# Reading a minibinder interface on a DinB family protein

A tryptophan marks one end of a largely hydrophobic, helical site on the target, a DinB family protein from Actinomycetes. The binder has 65 residues arranged in three helices. All structures and binding effects here come from computation, and none is an experimental result.

Target sequence: MLARDDVAVRPAPAVWSPLEYACHVRDVFVVFADRATLMLTEDGPRFADWDQDAAAIAGRYWEQDPHRVAEELAEQGSHLSAVFAAVPPQSWARTGLRSNGSSFTVDSLGRYLLHDVVHHVADVSG

Starting binder: SRRRRRRREAEELFERFRRALRENRNLGEIIKYFVEFVVFLFKYFPGDPEVYFFFKKLKELFKFL

Here is the predicted structure of the unmutated complex.
């Protein structure tokens, strides 16, 4: 995916490039692994909003090295997988609070992760 | 060809993930297969219309769940 010359080219001004989307998925893996870890080690942690559009701008996703991004994506994906693979059966119900006051469980956090990645790609592909 | 082989590998990874979802397997396993599929797509299908095809299939799958 990230070896092509056009991976940083947006298909439309409001639509992320393959590079930008890969950076986003990498950072989703990081954020959600961190959140799951806190929910497994602390009682009812509270999470600040994560503004993914602001993160993309602050991180200058369009300028990142595609080869490095591919390595980081695989590394952070492996870490995320390990965190969720290690969840004890009784810990899936552990909670964390969203900024709006509603809660995740570890289970619902994992399901939200899947939906977030899929829906961002679907928006790009149309 | 290599492209056709990698497409078949992507289809196998997608089906592994889809099966895990359909069988309501452990969420940790579902996430593992999801990550393997997504990482494979980003590694081997750079900017290729087939990336979008597979993610469109993912979107349809989640509509029925």
């Amino acid at each position: 995916m990230l070896a092509r010359d056009d991976v940083a080219v947006r298909p439309a001004p409001a639509v992320w490039s393959p590079l930008e989307y890969a950076c986003h998925v990498r950072d989703v893996f990081v954020v959600f692994a961190d959140r799951a870890t806190l929910m497994l080690t602390e009682d009812g942690p509270r999470f600040a909003d994560w503004d993914q559009d602001a993160a993309a701008i602050a991180g200058r996703y369009w300028e990142q090295d595609p080869h490095r991004v591919a390595e980081e994506l695989a590394e952070q994906g492996s870490h995320l997988s390990a965190v969720f693979a290690a969840v004890p059966p009784q810990s899936w119900a552990r909670t964390g609070l969203r900024s709006n006051g509603s809660s995740f469980t570890v289970d619902s956090l994992g399901r939200y992760l899947l939906h977030d990645v899929v829906h961002h790609v679907a928006d790009v592909s149309g | 060809s290599r492209r056709r082989r990698r497409r078949r590998e992507a289809e196998e990874l997608f089906e592994r993930f889809r099966r895990a979802l359909r069988e309501n397997r452990n969420l940790g396993e579902i996430i593992k297969y999801f990550v393997e599929f997504v990482v494979f797509l980003f590694k081997y299908f750079p900017g290729d219309p087939e990336v979008y095809f597979f993610f469109k299939k993912l979107k349809e799958l989640f509509k029925f769940l």

Each variant carries replacements in the binder and is compared with the reference, the best design so far.

## Near the ends of the target chain

What follows from L41Y and K43V in helix 2?

Prediction: Binding is expected to stay about the same, and neither is kept. Binder V43 gains packing against target M1 and a backbone hydrogen bond with target L2, while Y41 only grazes the target. Added contacts need not bring a gain.

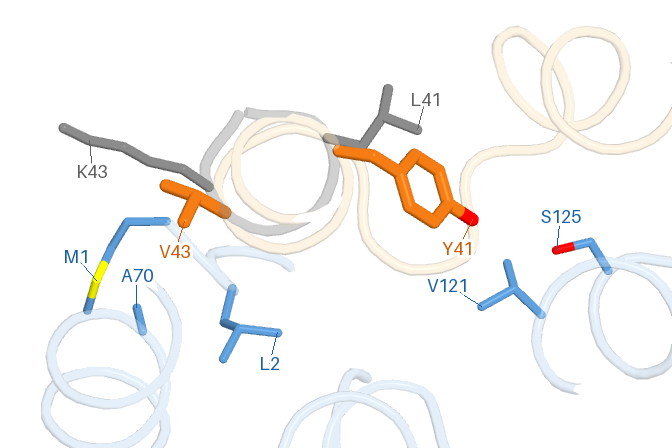
K43V and L41Y near target M1, L2 and V121, with old side chains gray, new ones orange and target residues blue. Each close-up shows one of several predicted models, with close polar atoms joined by dashes; some don't hold up in repeat predictions, and the text doesn't count them.

How do V51T and Y52F in helix 3 compare?

Prediction: No real change is expected, so the reference stands. Binder T51 gives up packing on target M1, and F52 loses target V124 and only brushes S125. These contacts seem dispensable.

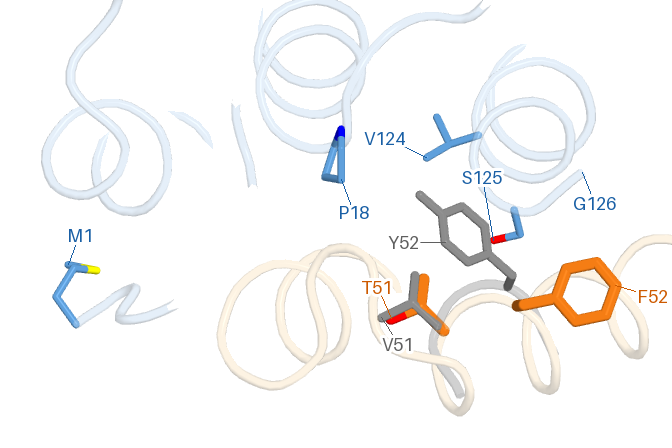
Y52F and V51T beside target M1, V124 and S125.

What about F45W and P46E, in the loop after helix 2?

Prediction: Predicted binding holds level, and both are dropped. Binder W45 forms a backbone hydrogen bond with target M1, while E46 loses the proline's packing along target M1 to R4. The effects may offset each other.

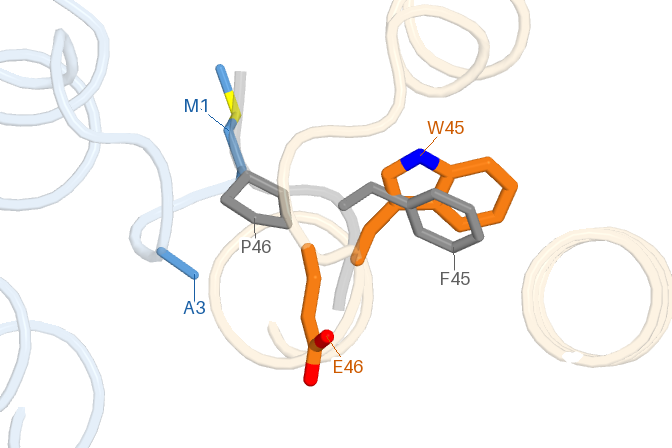
P46E and F45W by target M1 and A3, with the old binder laid onto the new pose.

## The faces of helices 2 and 3

What happens with G28V, F34V and K43R, all in helix 2?

Prediction: This variant is a predicted loss and is set aside. Binder F34 lay across target L114, V117 and V118, but the shorter valine reaches only L114. Binder V28 now presses on target F84, A85 and W92, R43 makes only glancing contact, and the pose shifts. Lost packing at 34 or crowding at 28 could be responsible.

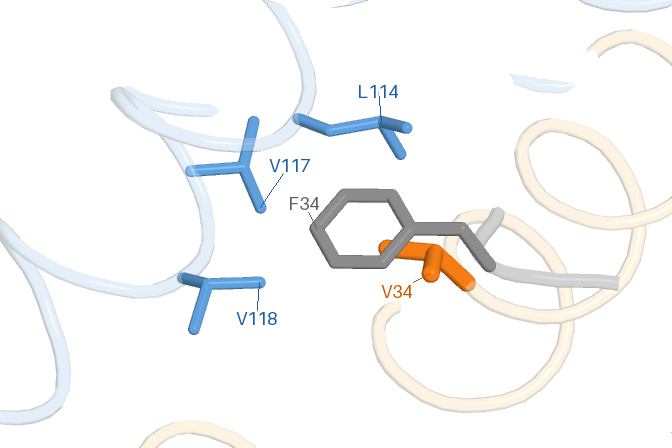
F34V facing target L114, V117 and V118.

How does K43R fare alongside F62L in helix 3?

Prediction: The pair is expected to help, and the variant becomes the reference. Binder L62 meets target L114, H115 and V118 just as phenylalanine did, and R43 has no stable contact. Elsewhere, binder F17, Y52 and L65 gain packing. The smaller leucine may let the helices settle closer, though neither replacement is isolated.

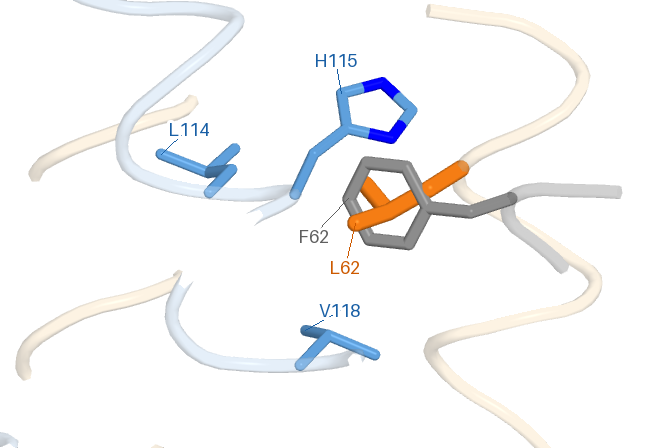
F62L against target L114, H115 and V118.

What comes of P46W in the loop and K56Y in helix 3?

Prediction: Neither gain nor loss is predicted, and the reference remains. Binder W46 reaches target P18, Y21 and A22 but gives up V7 and the hydrogen bond to R4. Binder Y56 has no lasting contact, and Y52 and F55 each lose some packing, perhaps cancelling any benefit.

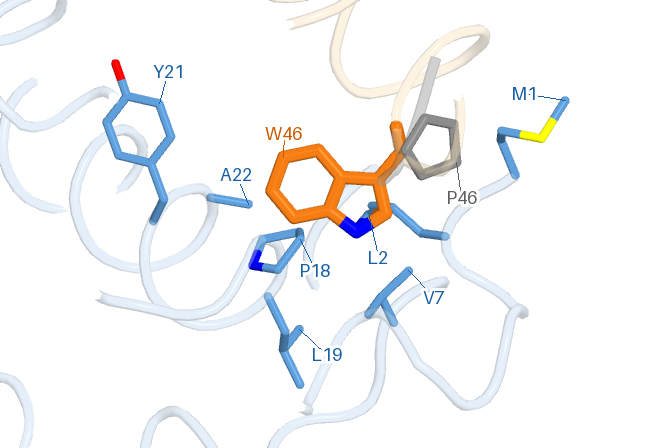
P46W among target M1, L2, V7, P18, Y21 and A22.

How does the design respond to F34P and F42V in helix 2, with P46S?

Prediction: Predicted binding is far weaker, so all are discarded. Binder P34 loses target V118, V42 loses target Y21 and V25, and S46 makes only light contact. The pose moves. Proline, lacking a backbone NH, may also distort the helix, compounding the removal of two aromatic rings.

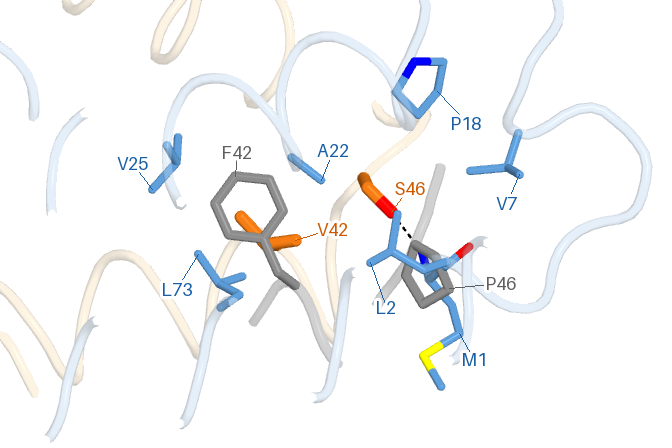
F42V and P46S near target M1, L2, P18, A22, V25 and L73.

What is the effect of V39F in helix 2 and Y52D in helix 3?

Prediction: Together they are expected to hurt and are not kept. Binder F39 finds only the valine's partners, target L73 and A74. Binder D52 loses packing on target V121 and V124, and binder K59 loses its salt bridge to target D123. Since Y52F was tolerated, charge beside these valines may matter more than the missing tyrosine, but the bulk of F39 could also contribute.

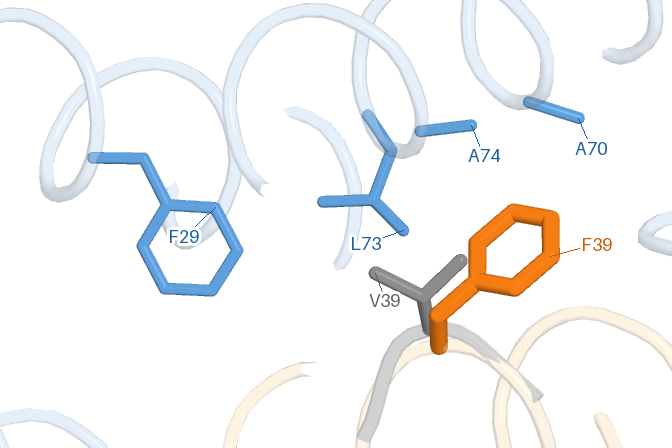
V39F beside target F29, A70, L73 and A74.

## Helix 3 and its neighbors

Where do L21V in helix 1 and K56R and L58M in helix 3 lead?

Prediction: Predicted binding is stronger, and all three enter the reference. Binder V21 stays off the target, R56 skims target A122, and M58 rests on target V118 as leucine did. Binder I31 gains target L114, but other packing is lost. The contacts do not explain the gain.

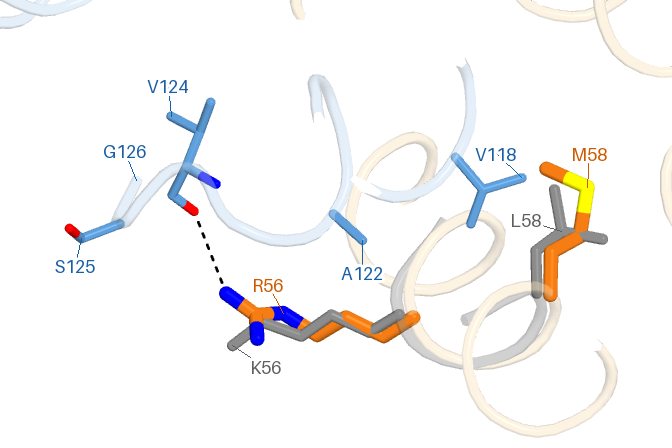
K56R and L58M near target V118 and A122.

What do P46G and Y52F do together?

Prediction: Little change is expected, and neither is carried forward. Binder G46 loses the proline's contact with target V7, while F52 keeps target V121. Once more, the tyrosine hydroxyl appears unnecessary.

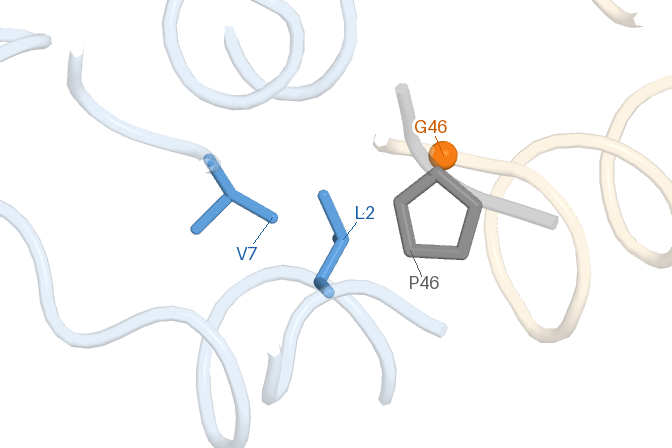
P46G near target L2 and V7.

And M58A with L65F, at the binder's last position?

Prediction: The expected effect is neutral, leaving the reference in place. Even alanine at 58 reaches target V118. Binder F65 adds packing on target R111 and a backbone hydrogen bond to H115, while binder L62 loses H115. A long side chain at 58 seems optional, unless F65 compensates.

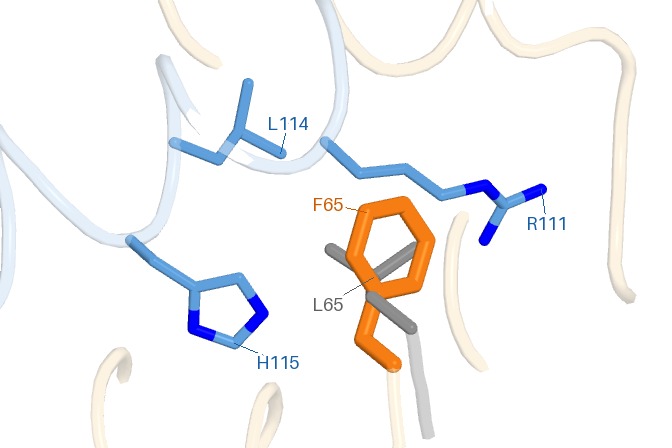
L65F beside target R111, L114 and H115.

What results from F34Y, F55N and L62T?

Prediction: The outcome is a predicted loss, and the variant is dropped. Each of these binder positions loses target V118, T62 also loses target L114, and binder K59's salt bridge disappears. All three replacements bring polar groups to a hydrophobic patch, where shedding water probably costs more than it returns.

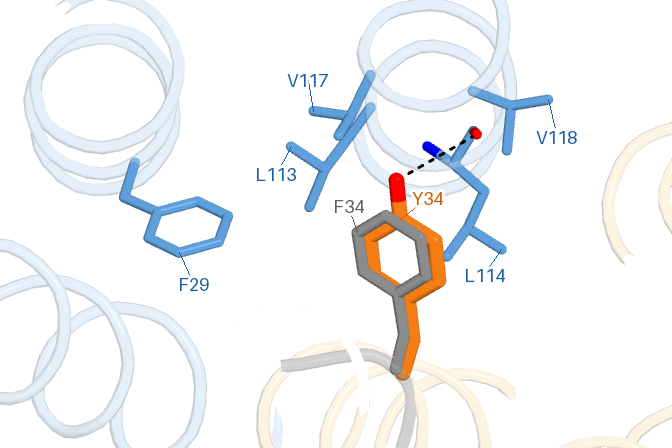
F34Y near target F29, L114, V117 and V118.

## From the tryptophan to the far side of the site

How do N26F, just before helix 2, and I31L within it fare?

Prediction: A large loss is predicted, and neither is kept. In the reference, binder N26 grazes target W92, and I31 sits against target F84, G110 and L114. The variant cannot be placed on the target with confidence, so its contacts and the cause remain uncertain.

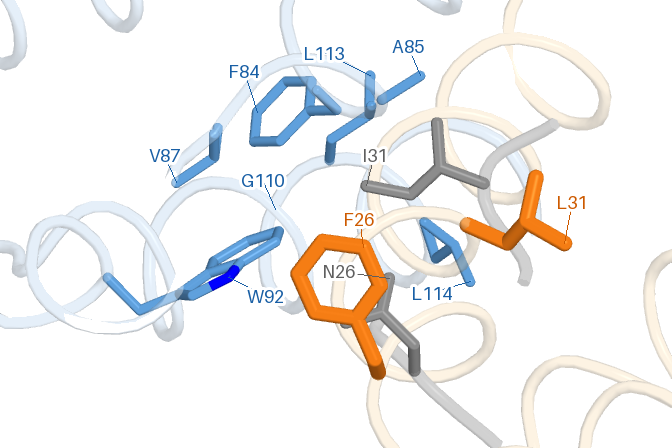
N26F and I31L near target F84, W92, G110 and L114, with the variant laid onto the earlier design's pose.

What follows from Y44A at the end of helix 2, with P46F?

Prediction: This pair brings a predicted gain and becomes the reference. Where proline touched target V7, binder F46 nestles among target A3, V7, P18, L19, A22 and P66 and forms a backbone hydrogen bond with R4. Binder G47 also bonds to target R4, while A44 merely brushes target L2. Phenylalanine may suit this mostly nonpolar pocket, but the tryptophan variant gave no predicted gain, so size alone is no explanation, and Y44A may share the credit.

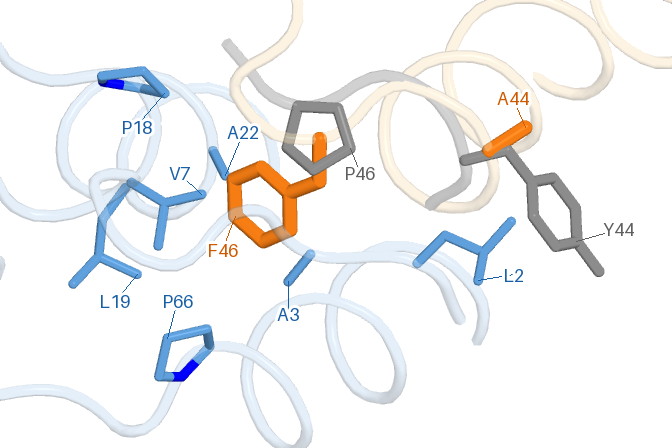
P46F and Y44A among target L2, A3, V7, P18, L19, A22 and P66.

What about D48W in the loop and L62R in helix 3?

Prediction: They are expected to hurt badly, so the reference stands. Binder W48 picks up target M1, but R62 retains only target V118, losing H115 and H119. The pose shifts, and binder G47's hydrogen bond goes. A long, charged side chain may fit poorly where leucine sat, although W48 could also disturb the loop.

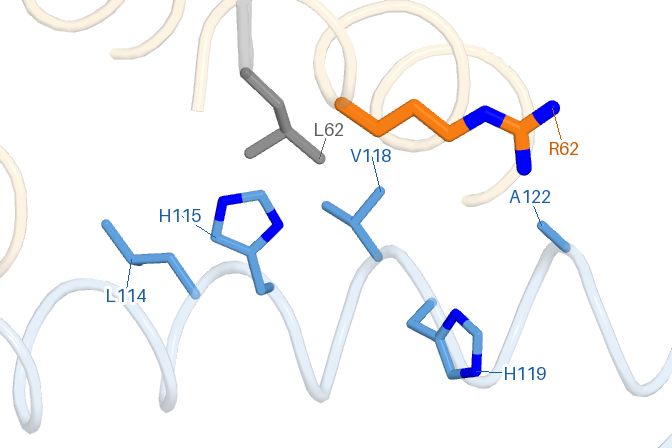
L62R facing target H115, V118 and H119.

How does the design take F34L and F55V?

Prediction: Predicted binding is much weaker, and both are rejected. Binder L34 loses target F29 and V118, and V55 loses V118 too. Both remain hydrophobic, which suggests that the reach and shape of the rings matter.

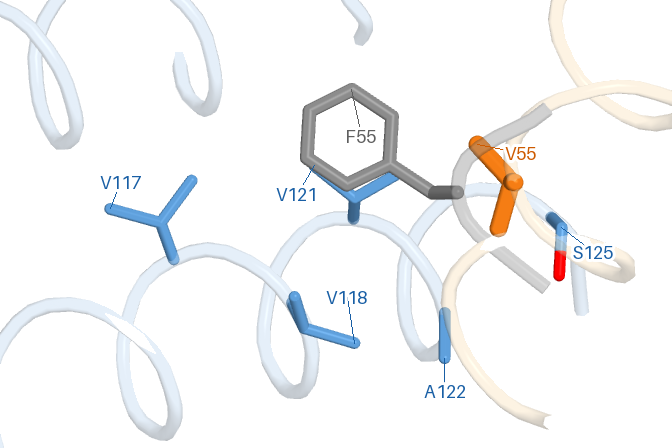
F55V near target V118, V121, A122 and S125.

What comes of I31Y in helix 2 and K59L in helix 3?

Prediction: The predicted loss is large, and neither is retained. Binder Y31 adds packing on target L80, S81, L113 and L114 and hydrogen-bonds to the backbone of G110, yet the pose shifts. Binder L59 loses target H119 and the salt bridge to D123. The tyrosine may be too bulky, the lysine's charge may be missed, or both.

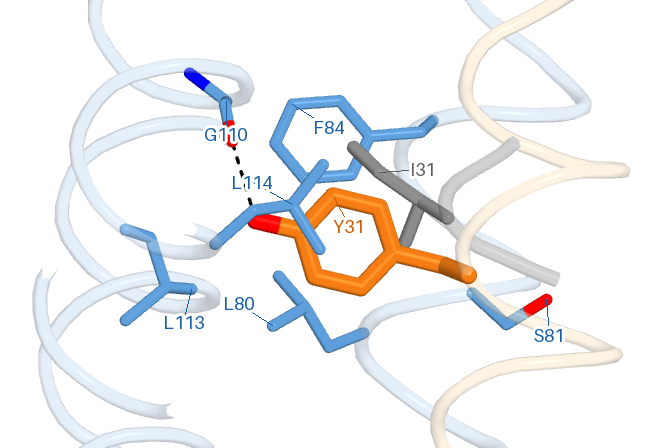
I31Y among target L80, S81, F84, G110, L113 and L114.

## The whole interface

The best design carries L21V, K43R, Y44A, P46F, K56R, L58M and F62L. Its predicted binding is far stronger than the starting binder's, and its interface is modelled with confidence.

Final binder: SRRRRRRREAEELFERFRRAVRENRNLGEIIKYFVEFVVFLFRAFFGDPEVYFFFRKMKELLKFL

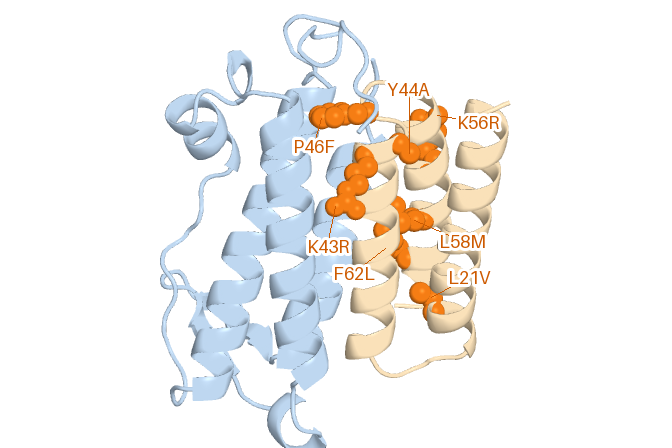
The final complex, with the target pale blue, the binder pale orange and side chains that differ from the start as orange spheres.

Since replacements always came in groups, preferences at single positions are inferences. The predictions favor a hydrophobic center over target L114, V117, V118 and V121, supplied by phenylalanines at binder 34 and 55 and leucine at 62. Every variant replacing F34 loses its contact with target V118 and is predicted to bind more weakly.

Along helix 2, they favor keeping binder I31 against target F84 and G110, V39 on L73 and A74, and F42 on A22 and L73. Binder L27 covers target W92 but is never varied. At the edges, they favor F46 in the pocket by target P18 and L19, paired with A44, an aromatic ring at 52, and K59 opposite target D123. Binder positions 43, 51, 56 and 58 appear more forgiving.

The predictions argue against shrinking the central aromatic side chains, placing polar or charged groups on the hydrophobic patch, putting proline within helix 2, and enlarging position 31 merely to add contacts.